Client: The target is lipoxygenase homology domain-containing protein 1-like from Physella acuta, possibly just one domain of it: MMMTTAFLSFLCMVTFIQPGIATNSSSQQDIDYTITIKTGDRRNSGTDATVFITLFGSRGSSNKLNLPNQVHNTFERGDTDTFTVHVKNVGRIQSIEIGHNNAGYKPGWFLDYVEITQKVAAVSDTDIRNGTTDYRFELYNWICCHSLIRTIHVKWVDVHLD

The starting design is an 83-residue minibinder: QELVSVEEVAEYFGPQDDPADRRAWELLVKAANELGFPFDMDPDAMSFISDFFEEMDKKKGLSDEEVFELAISMTREFKAKQQ

Computed backbone of the complex, before any changes:
């Protein structure tokens, strides 16, 4: 009687501590993403605009991430630019939104591809383990004019278990 | 259908101080107008314009007449793809 009552109280305490606080909070497990962006090697492909990206995964989406372009003359013709961001674990990434604010002297931008290294092993939509996952998103086209935000679905995924 | 002007193309693709590039813009617009092919300024039009300049860079040293013939040829091909 006392032991069964204490066992139920302990189970409730364990349940309260574990599932409500640690596992379901959207921002408690921020992780690193390395985002590599290839600007096309063609005439006038670079942009002076502010570039942004949003990640969409099986566990939800990130906020919109502004990628700094004023510090290093980023997004110039033929550039490969690399950024590290620390944001929520979106789970297995399915798509990205990428675009720019159409500002600056020459805002049009030719995007070849985006590659992302995520610091978890996203084995499936529901199976996230320790390791890394590499993703490829391809456009090979302009982001310009009246089409300033593009949704790009993943081309391939490569999971690396620890 | 509005025909594309030199100023509209330069606005999206950026102004060029190089006289040869400015002349090439003029000849591209002339070809589009002669073929009755107005551009909507969208990603496909930007790719076409960029491809035209890439072809000019590759061939090097084209005369105005040769640039215009390239513009006509490429505009016909682009127009055919838009059907």
């Amino acid at each position: 009687m006392m032991m069964t009552t204490a066992f139920l109280s302990f189970l409730c305490m364990v349940t309260f501590i574990q599932p409500g606080i640690a596992t379901n909070s959207s921002s408690q497990q921020d992780i690193d993403y390395t985002i590599t962006i290839k600007t096309g090697d063609r005439r006038n492909s670079g942009t002076d605009a502010t570039v942004f990206i949003t990640l969409f995964g099986s566990r939800g989406s990130s906020n919109k991430l502004n990628l700094p372009n004023q510090v290093h003359n980023t997004f110039e013709r033929g550039d490969t630019d690399t950024f590290t961001v620390h944001v929520k674990n979106v789970g297995r990434i399915q798509s990205i939104e990428i675009g720019h604010n159409n500002a600056g002297y020459k805002p049009g931008w030719f995007l070849d591809y985006v590659e992302i290294t995520q610091k978890v092993a996203a084995v499936s939509d529901t199976d996230i383990r320790n390791g890394t996952t590499d993703y490829r998103f391809e456009l090979y086209n302009w982001i310009c004019c009246h089409s300033l935000i593009r949704t790009i679905h993943v081309k391939w995924v490569d999971v690396h278990l620890d | 259908q509005e025909l594309v002007s030199v100023e509209e193309v330069a606005e999206y693709f950026g102004p060029q101080d190089d006289p040869a590039d400015r002349r090439a813009w003029e000849l591209l617009v002339k070809a589009a107008n002669e073929l009755g092919f107005p551009f909507d300024m969208d990603p496909d039009a930007m790719s076409f314009i960029s491809d035209f300049f890439e072809e000019m860079d590759k061939k090097k040293g084209l005369s105005d007449e040769e640039v215009f013939e390239l513009a006509i040829s490429m505009t016909r091909e682009f127009k055919a793809k838009q059907q």

How does it sit?

Consultant: Every structure and effect here is predicted, and none is measured. Binder helix 3 runs across the target's strand residue W142 and loop residues R42 and R43. Its P43 and M46 pack against target W142 and C144, while D51, E54 and D57 form salt bridges with target R42, R77 and R43, respectively. Outside that helix, binder F13 rests on target N44 and W142, P15 lies against Y105, and D21 pairs with R43.

Client: As a first step, is S50D a predicted gain, loss or wash?

Consultant: A loss. Binder S50, in helix 3, packs on target W142 and hydrogen-bonds to R42 and the backbone of R43. Aspartate yields no reliable pose, perhaps because this snug spot suits a small neutral hydroxyl better than a charge.

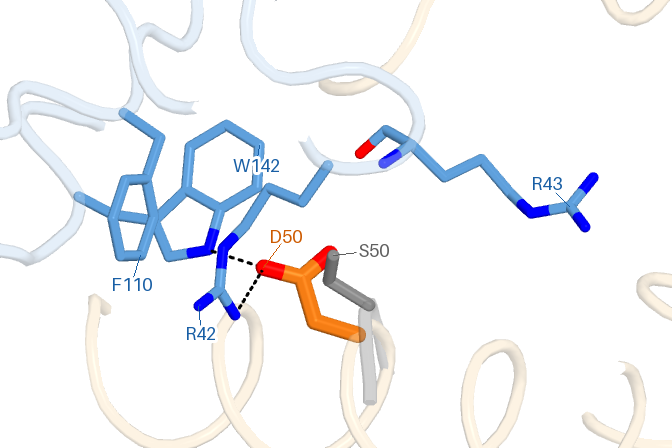
S50D, with the old side chain gray, the new one orange and target R42, R43, F110 and W142 blue. These views use one predicted model apiece and draw its polar contacts as dashes; the text goes by what most predictions agree on, which may be fewer bonds.

Client: Compared with the current lead, still the starting design, does P43A improve predicted binding?

Consultant: No, it is on a par. In helix 3, alanine keeps proline's packing on target W142 but loses C144, a contact that seems dispensable here. Proline stays.

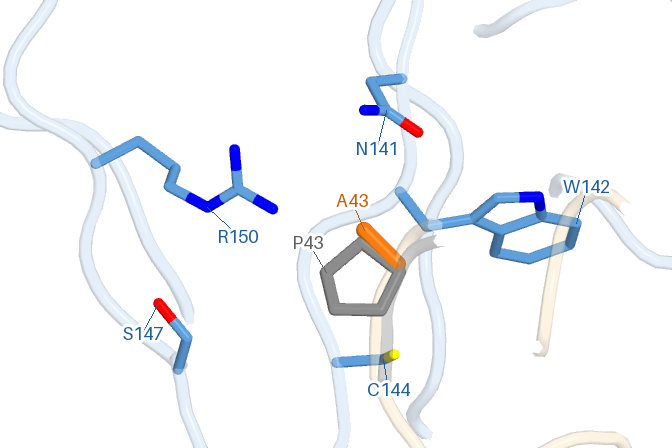
P43A beside target N141, W142 and C144.

Client: After E54R, is the binder expected to attach better?

Consultant: No, less well. Binder E54 packs on target R42, hydrogen-bonds to the backbone of R43 and pairs with R77. With arginine the pose becomes uncertain, plausibly because a positive charge now faces a positive cluster.

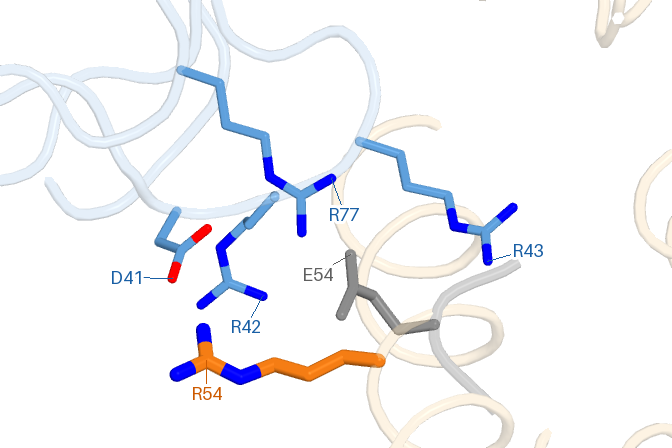
E54R among target D41, R42, R43 and R77.

Client: Do E54P and D57G together make a better or worse predicted binder?

Consultant: Far worse, with no dependable placement. The pair removes the acids that engage target R77 and R43, and both proline and glycine can destabilize a helix. Their separate shares of the damage are unknown.

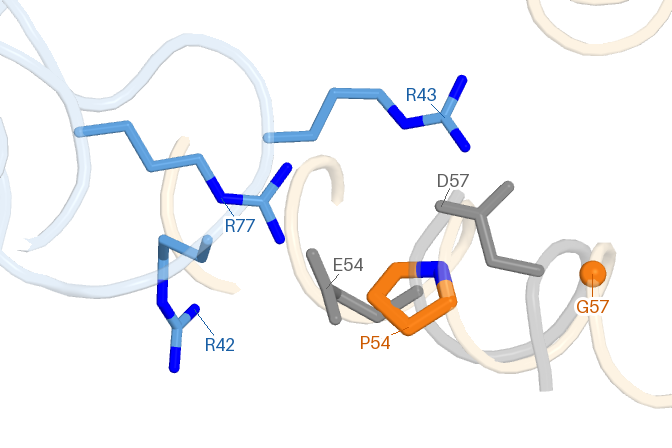
E54P and D57G near target R42, R43 and R77.

Client: Is predicted binding preserved, improved or reduced following F53M?

Consultant: Improved, so this becomes the current lead. Both side chains pack on target R43 from helix 3, so the contacts alone don't explain it. Flexible methionine may fit along the arginine better than a rigid ring.

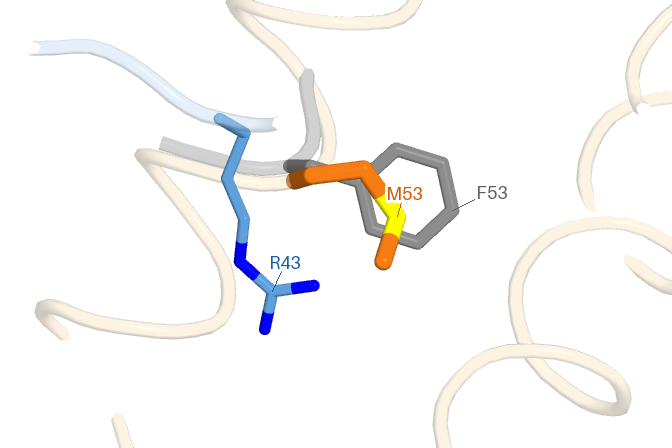
F53M next to target R43.

Client: A quick check on D42E: predicted gain, loss or wash?

Consultant: A loss. Binder D42, in the loop before helix 3, only grazes target C144 and C145. The longer glutamate reaches H146 and forms a hydrogen bond, so the contacts leave the decline unexplained.

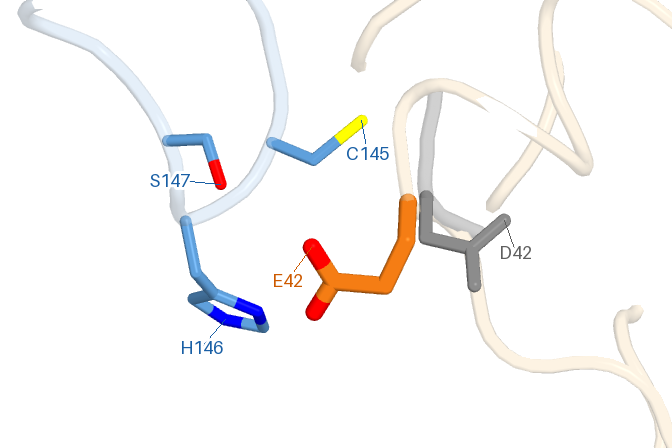
D42E beside target C145, H146 and S147.

Client: Against the current lead, does D42Y improve modelled binding?

Consultant: No, it declines sharply. Aspartate's light touch on the target cysteines gives way to an uncertain pose. A bulky ring may be hard to accommodate in this loop.

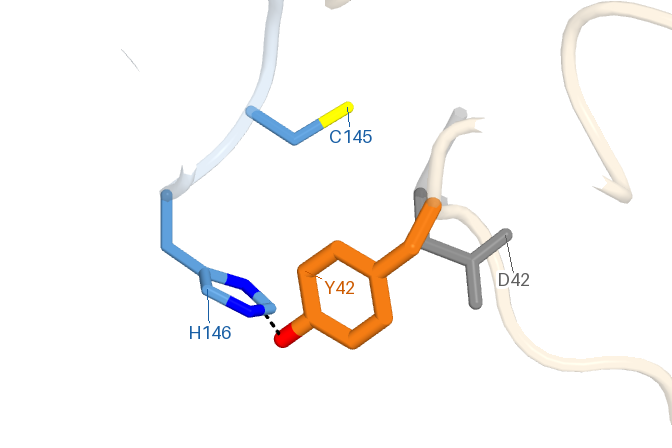
D42Y near target C145 and H146.

Client: With M46F, is the binder predicted to attach better?

Consultant: No, far less well. Binder M46, in helix 3, nestles against target W142, C144 and C145. Phenylalanine gives no convincing pose, suggesting that this patch needs a pliable shape as well as hydrophobicity.

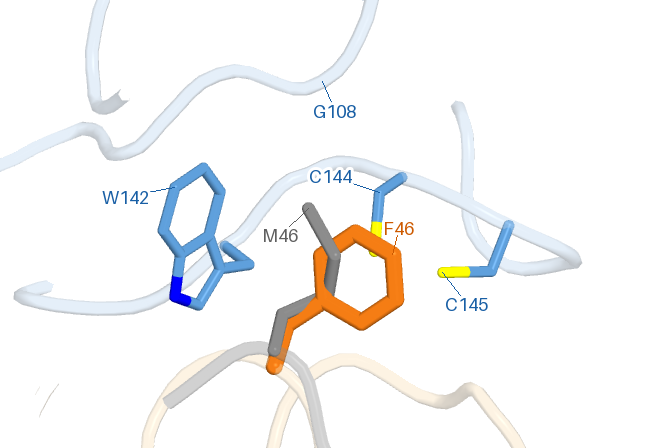
M46F among target G108, W142, C144 and C145.

Client: Does D17K make a better or worse binder in the predictions?

Consultant: A worse one. Binder loop residue D17 brushes target Y105, whereas lysine makes no lasting contact. Binder P15 also loses its packing on Y105, and E54 its packing on R43. The charge reversal may unsettle the loop near this positive surface.

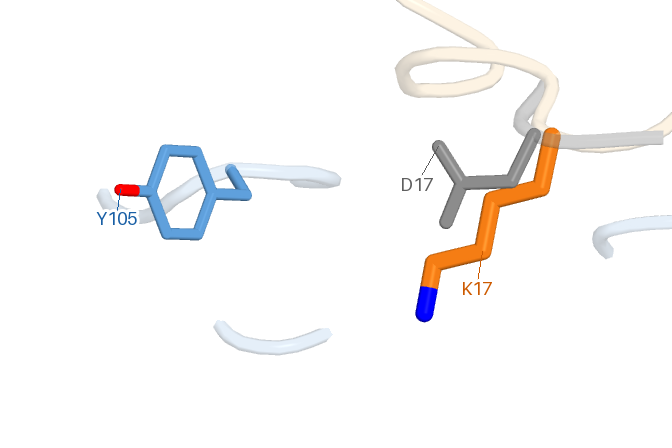
D17K near target Y105.

Client: Following D42M, is computed binding preserved, improved or reduced?

Consultant: Reduced. Methionine skims target C144 and C145 just as aspartate does, and binder E54 stops packing on target R42. The added hydrophobicity apparently buys nothing.

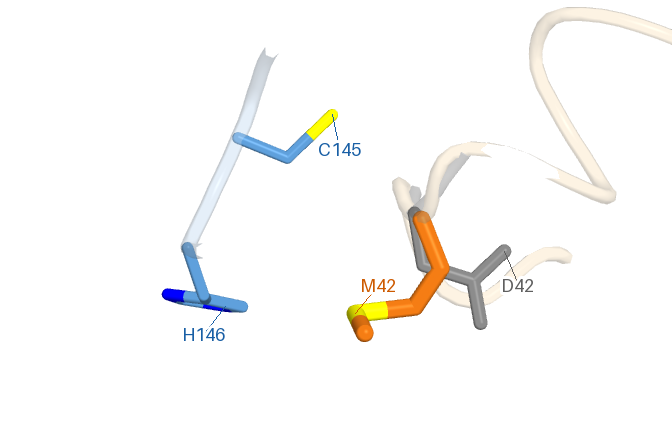
D42M beside target C145 and H146.

Client: And E54N: predicted gain, loss or wash?

Consultant: A large loss. Asparagine scarcely reaches target R42 and R43, giving up the R77 salt bridge and the hydrogen bond to R43's backbone. Binder S50 also loses its bond to R42, though D57 gains packing on R43. Glutamate's reach and charge probably both matter.

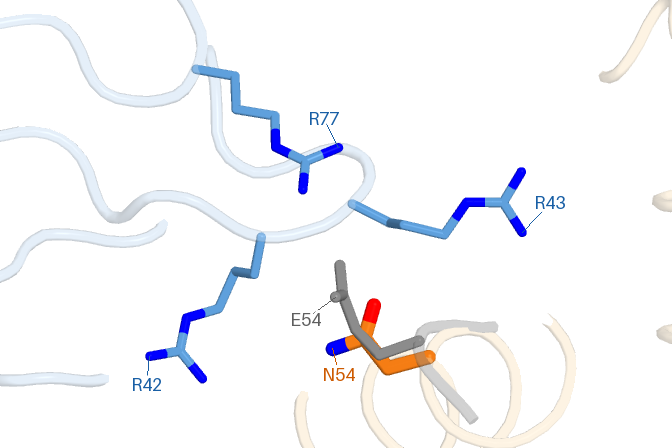
E54N facing target R42, R43 and R77.

Client: Does E54I improve on the current lead's predicted binding?

Consultant: No, it falls steeply, and no trustworthy pose emerges. Isoleucine can supply neither glutamate's salt bridge nor its side-chain hydrogen bond, which fits a need for an acid here.

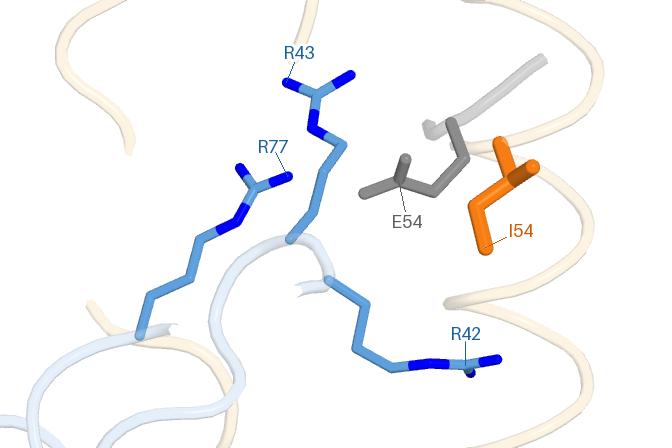
E54I facing target R42, R43 and R77.

Client: After M46W, should we expect the binder to attach better?

Consultant: No, far less well. Methionine's fit against target W142 and the cysteines gives way to an unresolved pose. As with phenylalanine, a rigid ring probably crowds the patch.

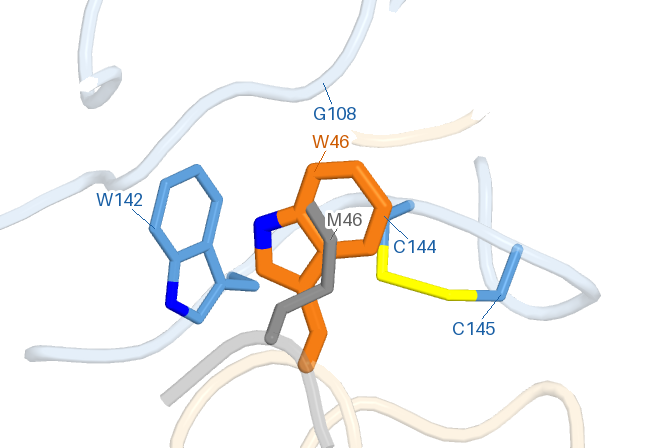
M46W among target G108, W142, C144 and C145.

Client: Does P43G give a better or worse predicted binder?

Consultant: Neither; it stays comparable. In the current lead, proline packs on target C144, while glycine only brushes N141, W142 and C144. As with alanine, the side chain seems to matter little, and proline is kept.

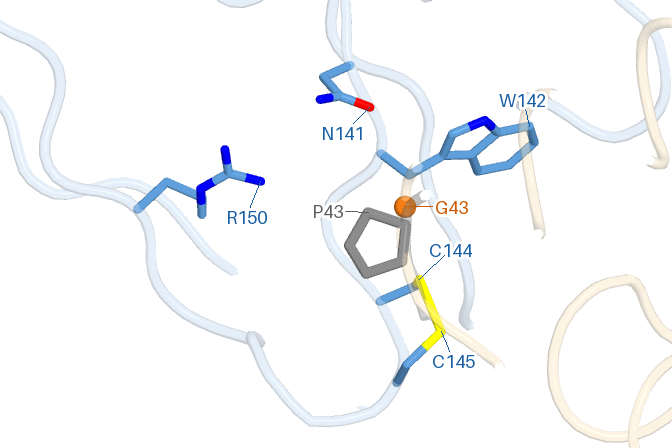
P43G near target N141, W142, C144 and C145.

Client: With D42S and M46R, is modelled binding preserved, improved or reduced?

Consultant: Greatly reduced, without a credible pose. The binder trades a peripheral acid for serine and puts a charge where methionine packs on target W142, C144 and C145. Arginine is a plausible culprit, but this step doesn't isolate it.

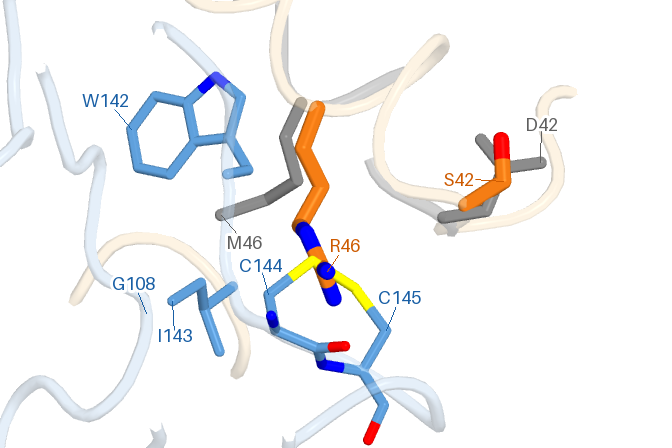
M46R and D42S laid onto the earlier design's pose, near target W142, C144 and C145.

Client: Is S47N a computed gain, loss or wash?

Consultant: A gain, and it joins F53M in the current lead. In helix 3, binder S47 hydrogen-bonds to target W142 and, through its backbone, to R42. Asparagine bonds to R42, N141 and W142 and also packs on W142, so its amide, both donor and acceptor, seems well matched. Meanwhile, binder E54 switches its salt bridge from target R77 to R42, and binder Y12 loses a backbone hydrogen bond to target G108.

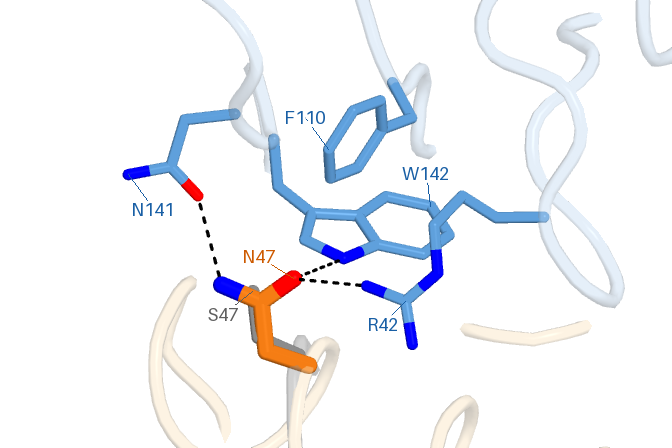
S47N among target R42, F110, N141 and W142.

Client: Compared with the current lead, do Q16G and D42E together improve predicted binding?

Consultant: Yes, and both are carried forward. Binder loop residue Q16 lightly touches target R43 and N44, while glycine has no persistent contact. E42 again swaps a graze of the cysteines for a hydrogen bond to target H146. D42E alone is unfavorable in the earlier lead, so the difference could involve G16, N47 or the combination, and neither replacement earns sole credit.

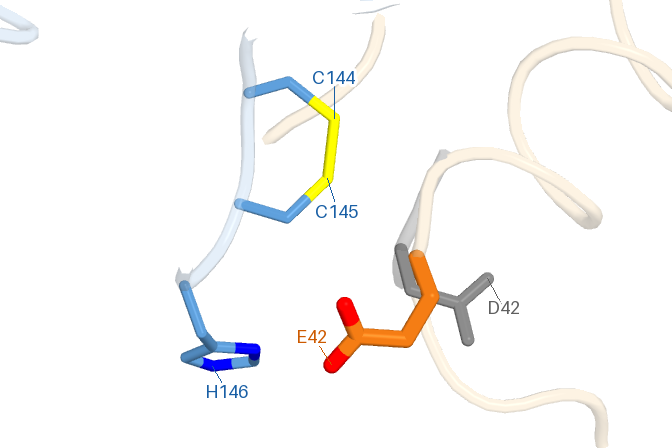
D42E beside target C144, C145 and H146.

Client: Which design is best overall?

Consultant: The one carrying Q16G, D42E, S47N and F53M, which has a confidently modelled interface and is predicted to bind far better than the start: QELVSVEEVAEYFGPGDDPADRRAWELLVKAANELGFPFDMEPDAMNFISDFMEEMDKKKGLSDEEVFELAISMTREFKAKQQ

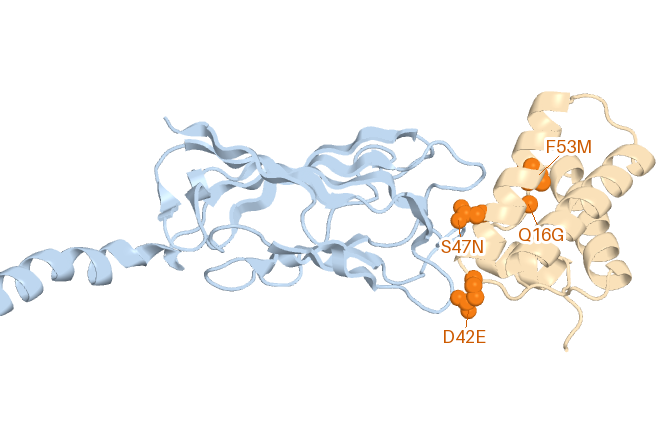
The final complex, with the target pale blue, the binder pale orange and side chains that differ from the start as orange spheres.

Client: What does this target want from a binder?

Consultant: The predictions favor acids facing its arginines and well-fitted packing around W142, mostly from helix 3. Binder E54 looks especially important, with D51 also engaging target R42, and D21 and D57 engaging R43. They favor flexible methionine at binder 46 against W142 and the cysteines, and at 53 along R43. Between these, asparagine suits 47 and small, neutral serine suits 50. Binder F13 and P15 extend the packing, while D17 ends up hydrogen-bonded to target Y105.

Binder 43 tolerates alanine or glycine, and glutamate at 42 is favored only in the design that also has G16 and N47. The predictions argue against giving up glutamate at 54, and against aromatic rings at 46, aspartate at 50, lysine at 17, and tyrosine or methionine at 42.